# PqqD family protein: a minibinder on the isoleucine strand

The last of three consecutive isoleucines in a target strand is the landmark of this site. It presents a greasy side chain to the binder, and its backbone can pair with a neighboring strand. Around it lie more greasy residues, a polar loop, a helix and a few charges. The target is a PqqD family protein from Lachnospiraceae, and the binder is a 77-residue minibinder. All structures here are computed, and whether a mutation helps, hurts or leaves binding unchanged is also a computational judgment, not a measurement.

Target sequence: METCRRVKIAVRRHVMYKRRERPYQKIKNDTRTLVLAGDQKSIIILNETAFVIWETCDGLNLRELVKKILELYKLPEEEYQATIENDCQNILTYLAENGLIKEYH

Starting binder sequence: QPLPPEMVADIEYDEEAGEYRINIVVRDSDGEIKYLPLILRLVPRVKPRSLEDDIYQVKLSDDPNPEPIELPITYDN

Modelled complex:
């Protein structure tokens, strides 16, 4: 069982993210941003952290992105790594579903 | 060659209602013009925050009278 868990982690480390350029506009006096979805049929409202992830994920895998986020927010890795990783993965999945990023190897 | 898409949002804050009133104009890569009137109503935050808070998708539509989307304020109190 231990070996199976480690194989799953190794496979995910090879997934990388490509930022897609999209028209966007930050809401004045607010932390949220309006972004035109990739299919041009929806507007996505991003919170501040999702916008940061979208801006910084290009050419990174999940581990590298999580490290960047921890450093940016000055969060100790030992305490926050698993939480930030889970939230980043959920946000990255959402961004990919809406054409703001692509996954690749 | 398709045109790069463009988006302009005219955002006004209605202080009396506590709402952003937004008119979004999109010119897609085919040159078609699309509109989305959007109302974001600011509400008190009643749940603990997470990194996934306040992420929404709003489909472009012809509805001139959209229902407001409730959007938590950044601060409680």
């Amino acid at each position: 069982m231990e070996t199976c868990r480690r194989v799953k982690i190794a496979v995910r480390r090879h997934v990388m993210y490509k930022r897609r350029e999209r028209p966007y506009q930050k809401i004045k006096n607010d932390t949220r941003t309006l972004v035109l979805a990739g299919d041009q049929k929806s507007i996505i409202i991003l919170n501040e952290t999702a916008f940061v992830i979208w801006e910084t994920c290009d050419g990174l895998n999940l581990r590298e992105l999580v490290k960047k986020i921890l450093e940016l927010y000055k969060l100790p890795e030992e305490e926050y790594q698993a939480t930030i990783e889970n939230d980043c993965q959920n946000i990255l999945t959402y961004l990919a579903e809406n054409g703001l990023i692509k996954e690749y190897h | 060659q398709p045109l790069p898409p463009e988006m302009v949002a005219d955002i006004e804050y209605d202080e009396e209602a506590g709402e952003y009133r937004i008119n979004i104009v999109v010119r897609d890569s085919d040159g078609e013009i699309k509109y989305l009137p959007l109302i974001l109503r600011l509400v008190p935050r009643v749940k603990p925050r997470s990194l996934e808070d306040d992420i929404y998708q709003v489909k472009l539509s012809d509805d001139p009278n959209p229902e407001p989307i409730e959007l938590p304020i950044t601060y409680d109190n």

## The site around I45

That isoleucine is target I45. In the starting design, binder Y56 pairs backbone to backbone with it and also packs against it. Binder V58 and L60 continue the pairing at target I43 and K41, so the binder's fourth strand runs alongside the target's. Binder L40 covers I45 as well, while M7, I22, I24 and V26 spread over target P23, Y24, L34, L36 and I43. Each round below is compared with the best design so far.

## The D39 corner and the I27 loop

Round 1 combines L51Q, Q57R and T74S. Binder L51 packs on target T49 and D87, Q57 lies over S42 and I44 with a hydrogen bond to N98, and T74 only grazes T31 and R32. The trio brings a predicted gain and becomes the best design so far. R57 now forms a salt bridge with D39 and hydrogen bonds to S42 and N98, Q51 rests on D87 and I91, and S74 bonds to T31. Opposite charges at R57 and D39 are a likely contributor, though the three mutations are not separated.

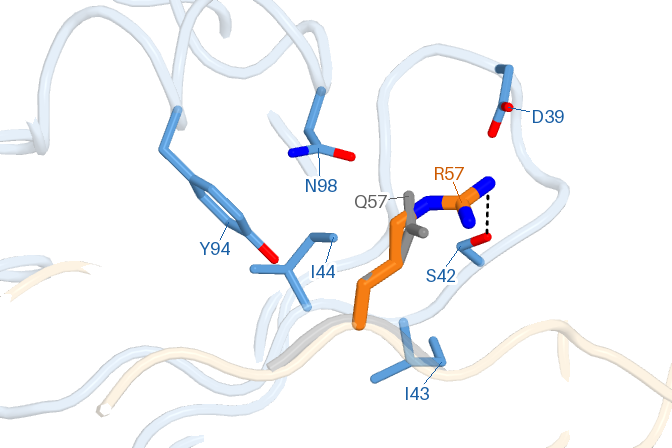
Close-up of Q57R, with the old side chain in gray, the new one in orange and target residues D39, S42, I44 and N98 among those in blue. Each close-up shows one of several predicted models, with close polar atoms joined by dashes; the text follows the consensus of the predictions, so the two can differ.

Round 2 adds I11Q, E52M and Y56I. I11 packs on target I27, E52 leans on N90 and Y94, and Y56 holds I45 as described. By the score the new version is superior, and all three mutations are carried forward. Q11's side chain hydrogen-bonds to the backbone of K26 and K28, M52 reaches I91 as well as N90 and Y94, and I56 keeps both contacts with I45. Uncharged, greasy M52 probably suits I91 and Y94 better than an acid does, but the credit remains shared.

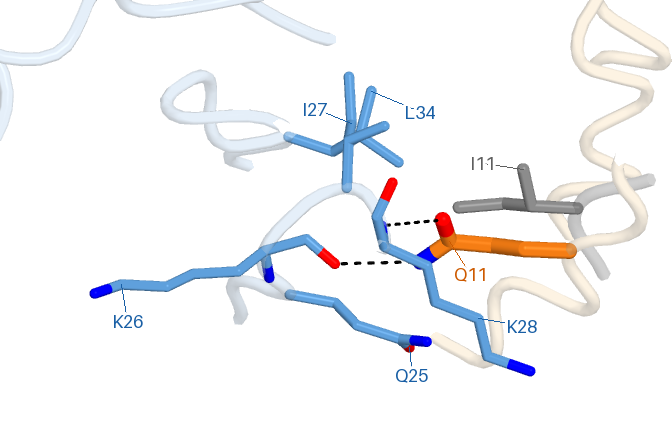
Close-up of I11Q beside target residues K26, I27 and K28.

## The Q40 turn and the face of I45

Round 3 tries D28E with L40M. D28 packs on target Q40, and L40 on I45. The model makes this pair far less likely to bind, so neither mutation is kept. E28 hardly meets Q40, M40 leaves I45 for I27, and neighboring S29 loses its hydrogen bonds to Q40. The likely reason is that methionine's longer, more flexible chain does not replace leucine's cover over I45.

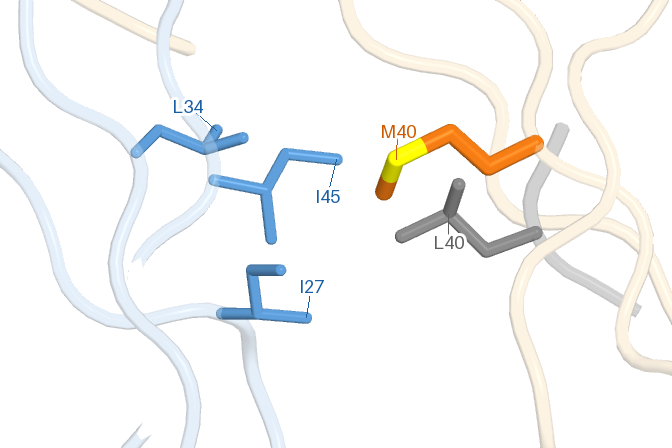
Close-up of L40M near target residues I27, L34 and I45.

Round 4 moves to I22V and S29I. I22 packs on target I27 and L34, while S29 hydrogen-bonds to Q40 through both backbone and side chain. The result is a predicted loss, and the best design so far stands. V22, one carbon shorter, just skims L34, and I29 finds no lasting partner. A greasy side chain cannot replace serine's polar link to Q40, which may explain part of the drop.

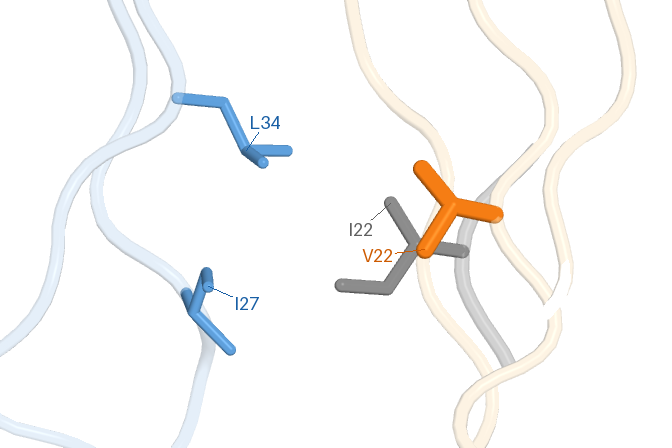
Close-up of I22V near target residues I27 and L34.

Round 5 pairs L40S with R57M. L40 again starts on I45, and R57 holds D39, S42 and N98 while packing on S42 and I44. The double mutant is inferior by the score and is set aside. S40 touches nothing steadily, and M57 keeps only the packing on S42 and I44. Methionine has no charge to offer D39, a plausible part of the cost, along with the bare spot over I45.

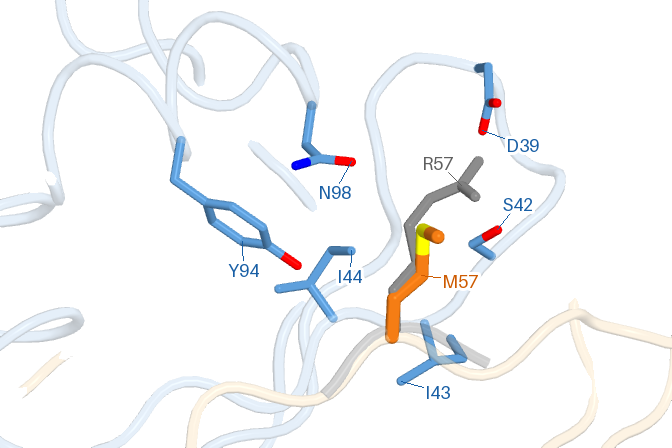
Close-up of R57M near target residues D39, S42, I44 and N98.

## The I27 loop and the D87 helix

Round 6 brings Q11I, L42K and I56Y. Q11 holds the K26 and K28 backbone and packs on I27 and K28, L42 sits loosely near D30 and R32, and I56 pairs with and packs on I45. A large predicted loss follows, and the best design so far is unchanged. I11 packs only on Q25, K42 stays loosely by D30, and Y56 repeats I56's contacts. These contacts do not account for so large a drop.

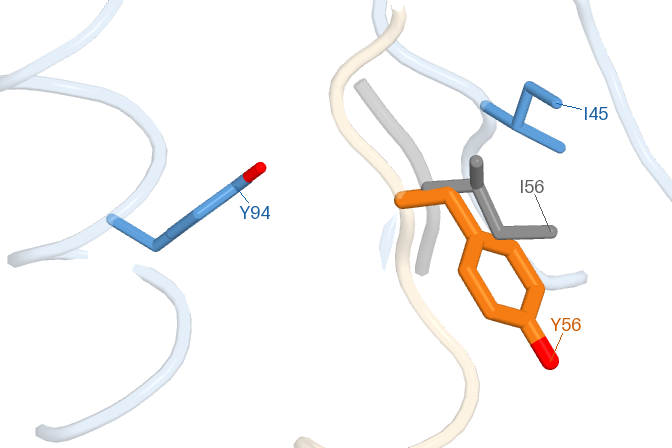
Close-up of I56Y beside target residues I45 and Y94.

Round 7 consists of Q11V and Q51L. Q11 has the loop contacts just described, while Q51 hydrogen-bonds to target N47 through its backbone and packs on D87 and I91. The model sees no real change, so the best design so far remains in place. V11 merely brushes Q25 and I27, and R57 lets go of D39, yet L51 keeps its N47 bond and adds T49 to its packing. The extra greasy contact at 51 may offset the other losses.

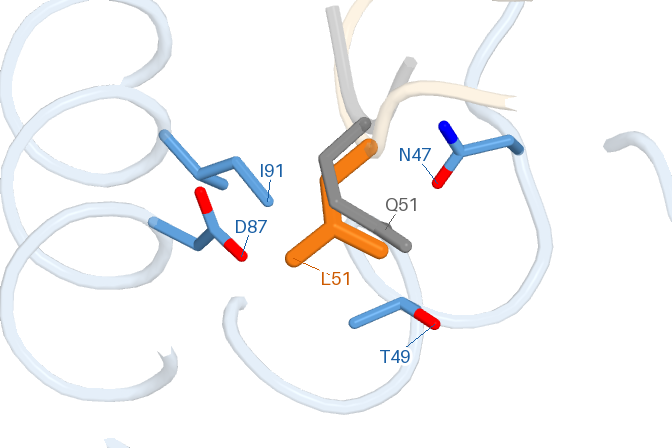
Close-up of Q51L near target residues N47, T49, D87 and I91.

Round 8 changes M7R and R57M. M7 packs on target P23, Y24 and L34, and R57 has its salt bridge to D39. This version is less likely to bind, by the model, and is dropped. R7 makes no steady contact, although neighboring V8 picks up P23 and Y24, and M57 again lacks the link to D39. A charged arginine is probably a poor match for the greasy patch that M7 covers.

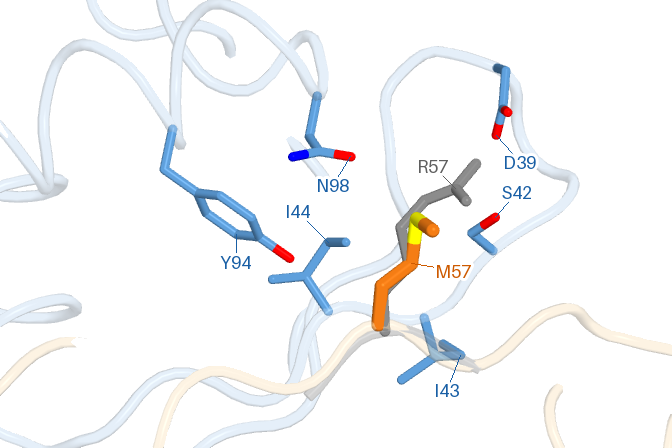
Close-up of R57M with target residues D39, S42, I44 and N98.

## From the D39 corner to K41

Round 9 tests Y20H with R57G. Y20 packs on target I27 and K28 and hydrogen-bonds to the backbone of K28 and N29, while R57 reaches D39 as before. Predicted binding falls, and both mutations are left behind. H20 still packs on I27 and bonds to D30, but G57 keeps only a backbone hydrogen bond to Y94. With no side chain, glycine gives up both charge and packing, which likely hurts.

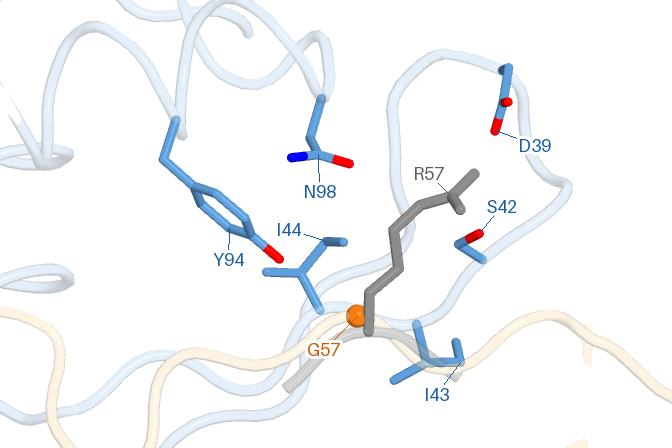
Close-up of R57G near target residues D39, S42, I44 and Y94.

Round 10 has Q11I, Y13F and I56Y. Q11 and I56 start from the contacts given above, and Y13 has no steady target contact. By the score the triple mutant is inferior, so the best design so far holds. I11 packs on I27 alone, F13 is as detached as Y13, and Y56 matches I56. Losing glutamine's polar links to the loop may matter, although V11 carried no clear penalty alongside L51.

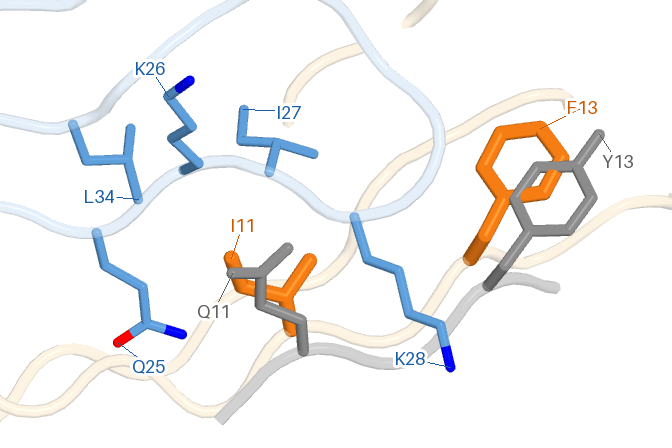
Close-up of Q11I and Y13F near target residues Q25, K26, I27 and K28.

Round 11 joins K34Q and L60Y. K34 grazes target Q40, while L60 pairs its backbone with K41 and packs on K41, S42 and I43. The outcome is a predicted loss, and neither mutation goes forward. Q34 has no steady contact, and Y60 keeps the backbone pairing but packs on K41 only. The broad aromatic ring probably fits less well over S42 and I43 than leucine does.

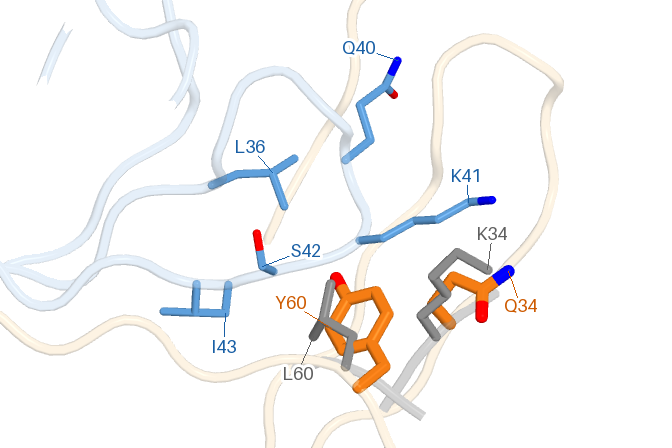
Close-up of L60Y and K34Q near target residues Q40, K41, S42 and I43.

## The L34 patch and the N47 end

Round 12 makes I22L, I24Y and Q51L together. I22 packs on target I27 and L34, I24 on L34 and I43, and Q51 on D87 and I91. Predicted binding drops sharply, and the set is abandoned. L22 only skirts Q25 and L34, Y24 keeps I43 but not L34, and L51 sits on T49 and D87. Tyrosine's bulk may disturb the packing here, since neighboring V26 also loses L36.

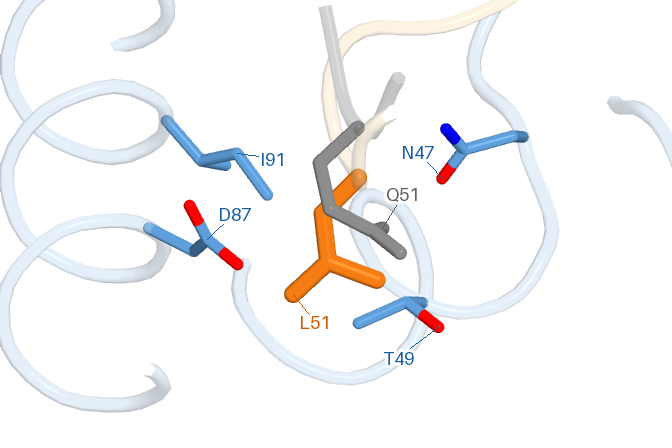
Close-up of Q51L near target residues N47, T49, D87 and I91.

Round 13 takes S29K and D54Q. S29 has its hydrogen bonds to target Q40, and D54 lies loosely against I45 and N47. The model rates the pair less likely to bind, and the best design so far is kept. Q54 gains a hydrogen bond and packing on N47, but K29 has no steady contact. The new bond at 54 apparently does not make up for the lost link between small, polar S29 and Q40.

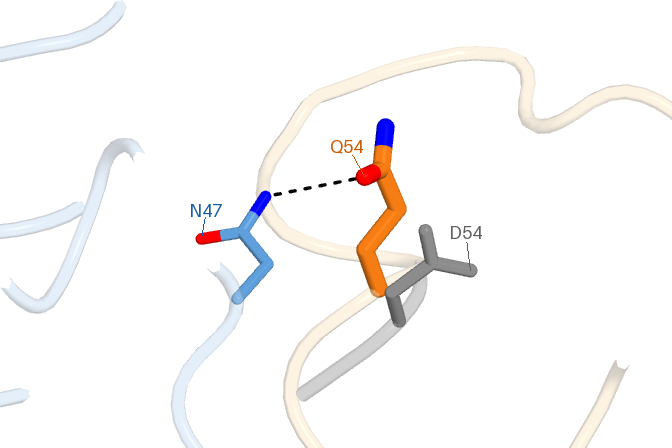
Close-up of D54Q beside target residue N47.

Round 14 introduces P5G, I24M and Q51R. P5 packs on target P23, L36 and Q40, I24 on L34 and I43, and Q51 on D87 and I91. The combination suffers a large predicted loss and is rejected. R51 does form a salt bridge with D87, but G5 barely meets P23 and M24 gives up L34. Glycine has no side chain to cover P5's patch, so the new charge pair may be outweighed.

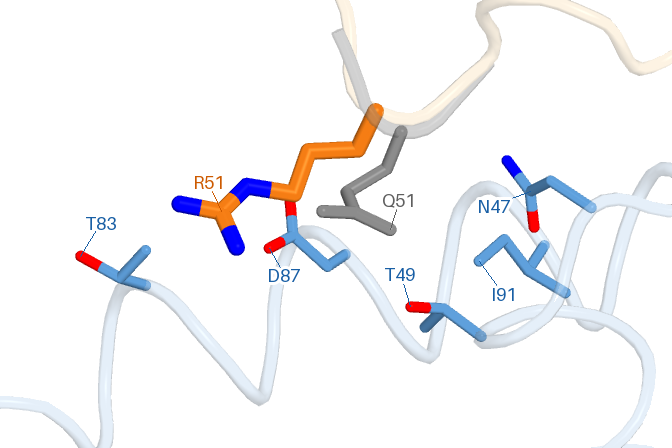
Close-up of Q51R near target residues N47, T49, D87 and I91.

## The Y24 patch and the paired strand

Round 15 sets M7F beside Q11N. M7 packs on target P23, Y24 and L34, and Q11 holds the K26 and K28 backbone. The score puts this version far below the best design so far, which stays. F7 keeps P23 and Y24 and swaps L34 for I43, while N11 only brushes residues Q25 to K28. Asparagine is shorter than glutamine and may fall short of the loop.

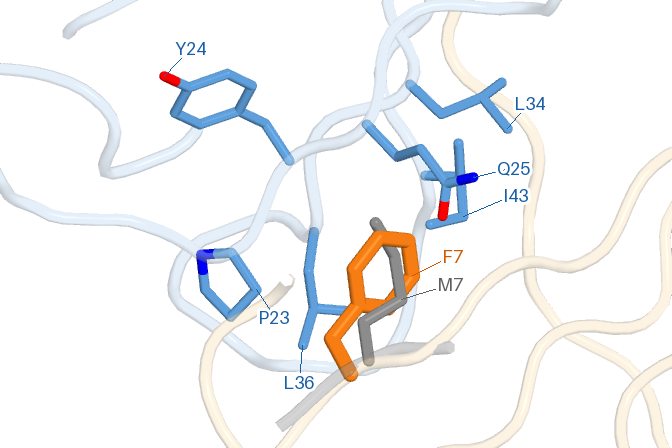
Close-up of M7F near target residues P23, Y24, L34 and I43.

Round 16 groups Q11M, L40F and L60E. Q11 is bonded to the loop, L40 packs on I45, and L60 covers K41, S42 and I43. Binding is predicted to be much weaker, and none of the three is adopted. M11 packs on Q25, I27 and K28, F40 has no steady contact, and E60 retains only its backbone pairing with K41. Bulky phenylalanine probably does not fit where leucine covers I45.

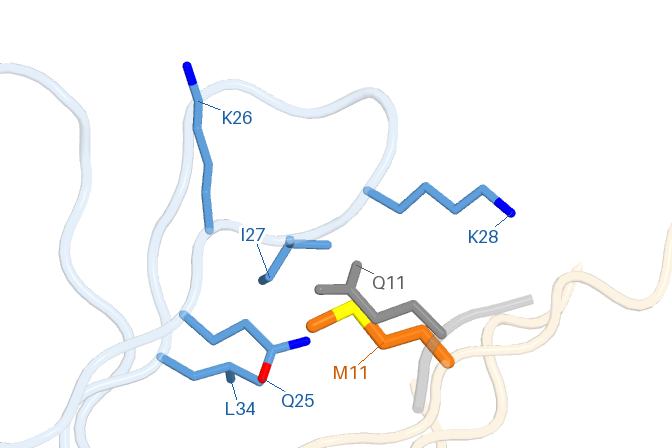
Close-up of Q11M near target residues Q25, K26, I27 and K28.

Round 17 alters I22K, I24L and L60I. The two strand isoleucines share L34, with I22 also on I27 and I24 also on I43, and L60 has its usual place by K41. Again the model predicts a large loss, and the changes are discarded. K22 bonds to Q25 but leaves I27, L24 leaves L34, and I60 preserves every contact of L60. A charged lysine is likely a poor tenant for I22's greasy spot.

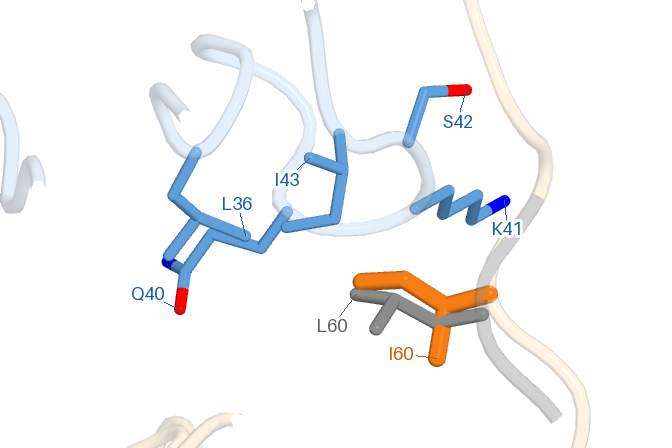
Close-up of L60I near target residues K41, S42 and I43.

Round 18 comprises I56Y and K59P. I56 pairs with and packs on I45, and K59 sits loosely by target K41 and S42. Here the model predicts a gain, and the pair becomes the best design so far. Y56 keeps both contacts with I45, and P59 stays as loosely placed as K59. Removing a positive charge near K41 may help, but the contacts hardly change and the two effects are not separated.

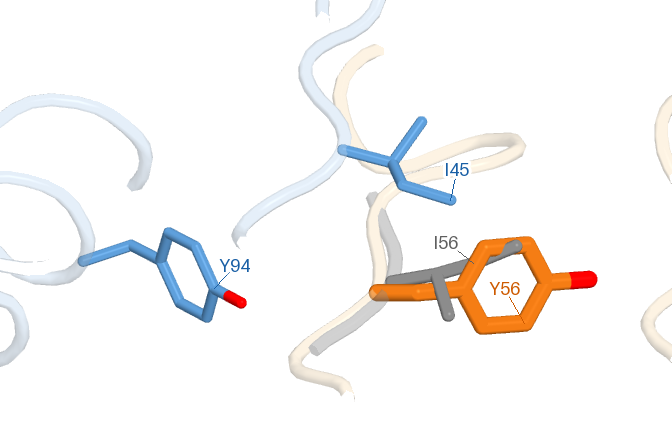
Close-up of I56Y beside target residues I45 and Y94.

## The final interface

The overall best is the round 18 design, predicted to be far better than the start. It carries Q11, Q51, M52, R57, P59 and S74, with Y56 back to its starting identity.

Final binder sequence: QPLPPEMVADQEYDEEAGEYRINIVVRDSDGEIKYLPLILRLVPRVKPRSQMDDIYRVPLSDDPNPEPIELPISYDN

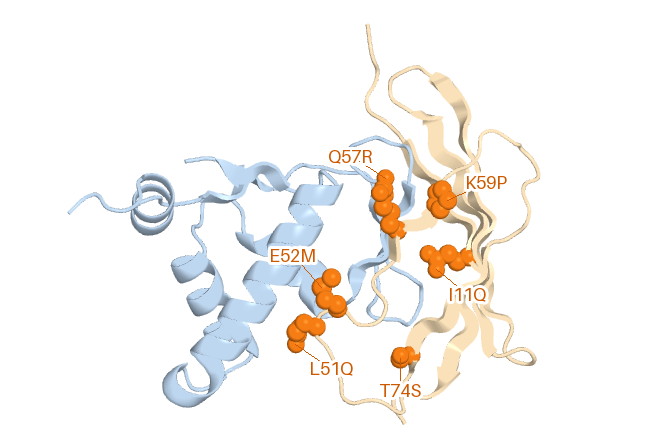
The whole final complex, with the target in pale blue, the binder in pale orange and the side chains that differ from the start as orange spheres.

## What this target wants from a binder

The predictions favor a strand laid beside I43 to I45, with medium-sized greasy side chains over the patch. Binder L40 belongs on I45: serine, methionine and phenylalanine all lose that contact in losing rounds. Isoleucine at 22 and 24, methionine at 7, proline at 5 and leucine at 60 also look worth keeping, though their replacements were always tested in company. Position 56 accepts isoleucine or tyrosine, depending on its partners.

Polar and charged groups pay at the edges. Arginine at 57 suits D39, and every round that removes it loses, always with a second mutation present. Serine at 29 suits Q40, where isoleucine and lysine both lose contact. Glutamine at 11 suits the loop backbone, but valine's neutral round leaves its value uncertain. Position 51 is also unsettled, because leucine appears in one neutral round and one large loss.

What to avoid is charge in the greasy center, glycine where a side chain does the covering, and bulky rings in spots shaped by leucine or isoleucine. A new hydrogen bond or salt bridge is no guarantee either: those gained by Q54 and R51 both arrive in rounds with a predicted loss.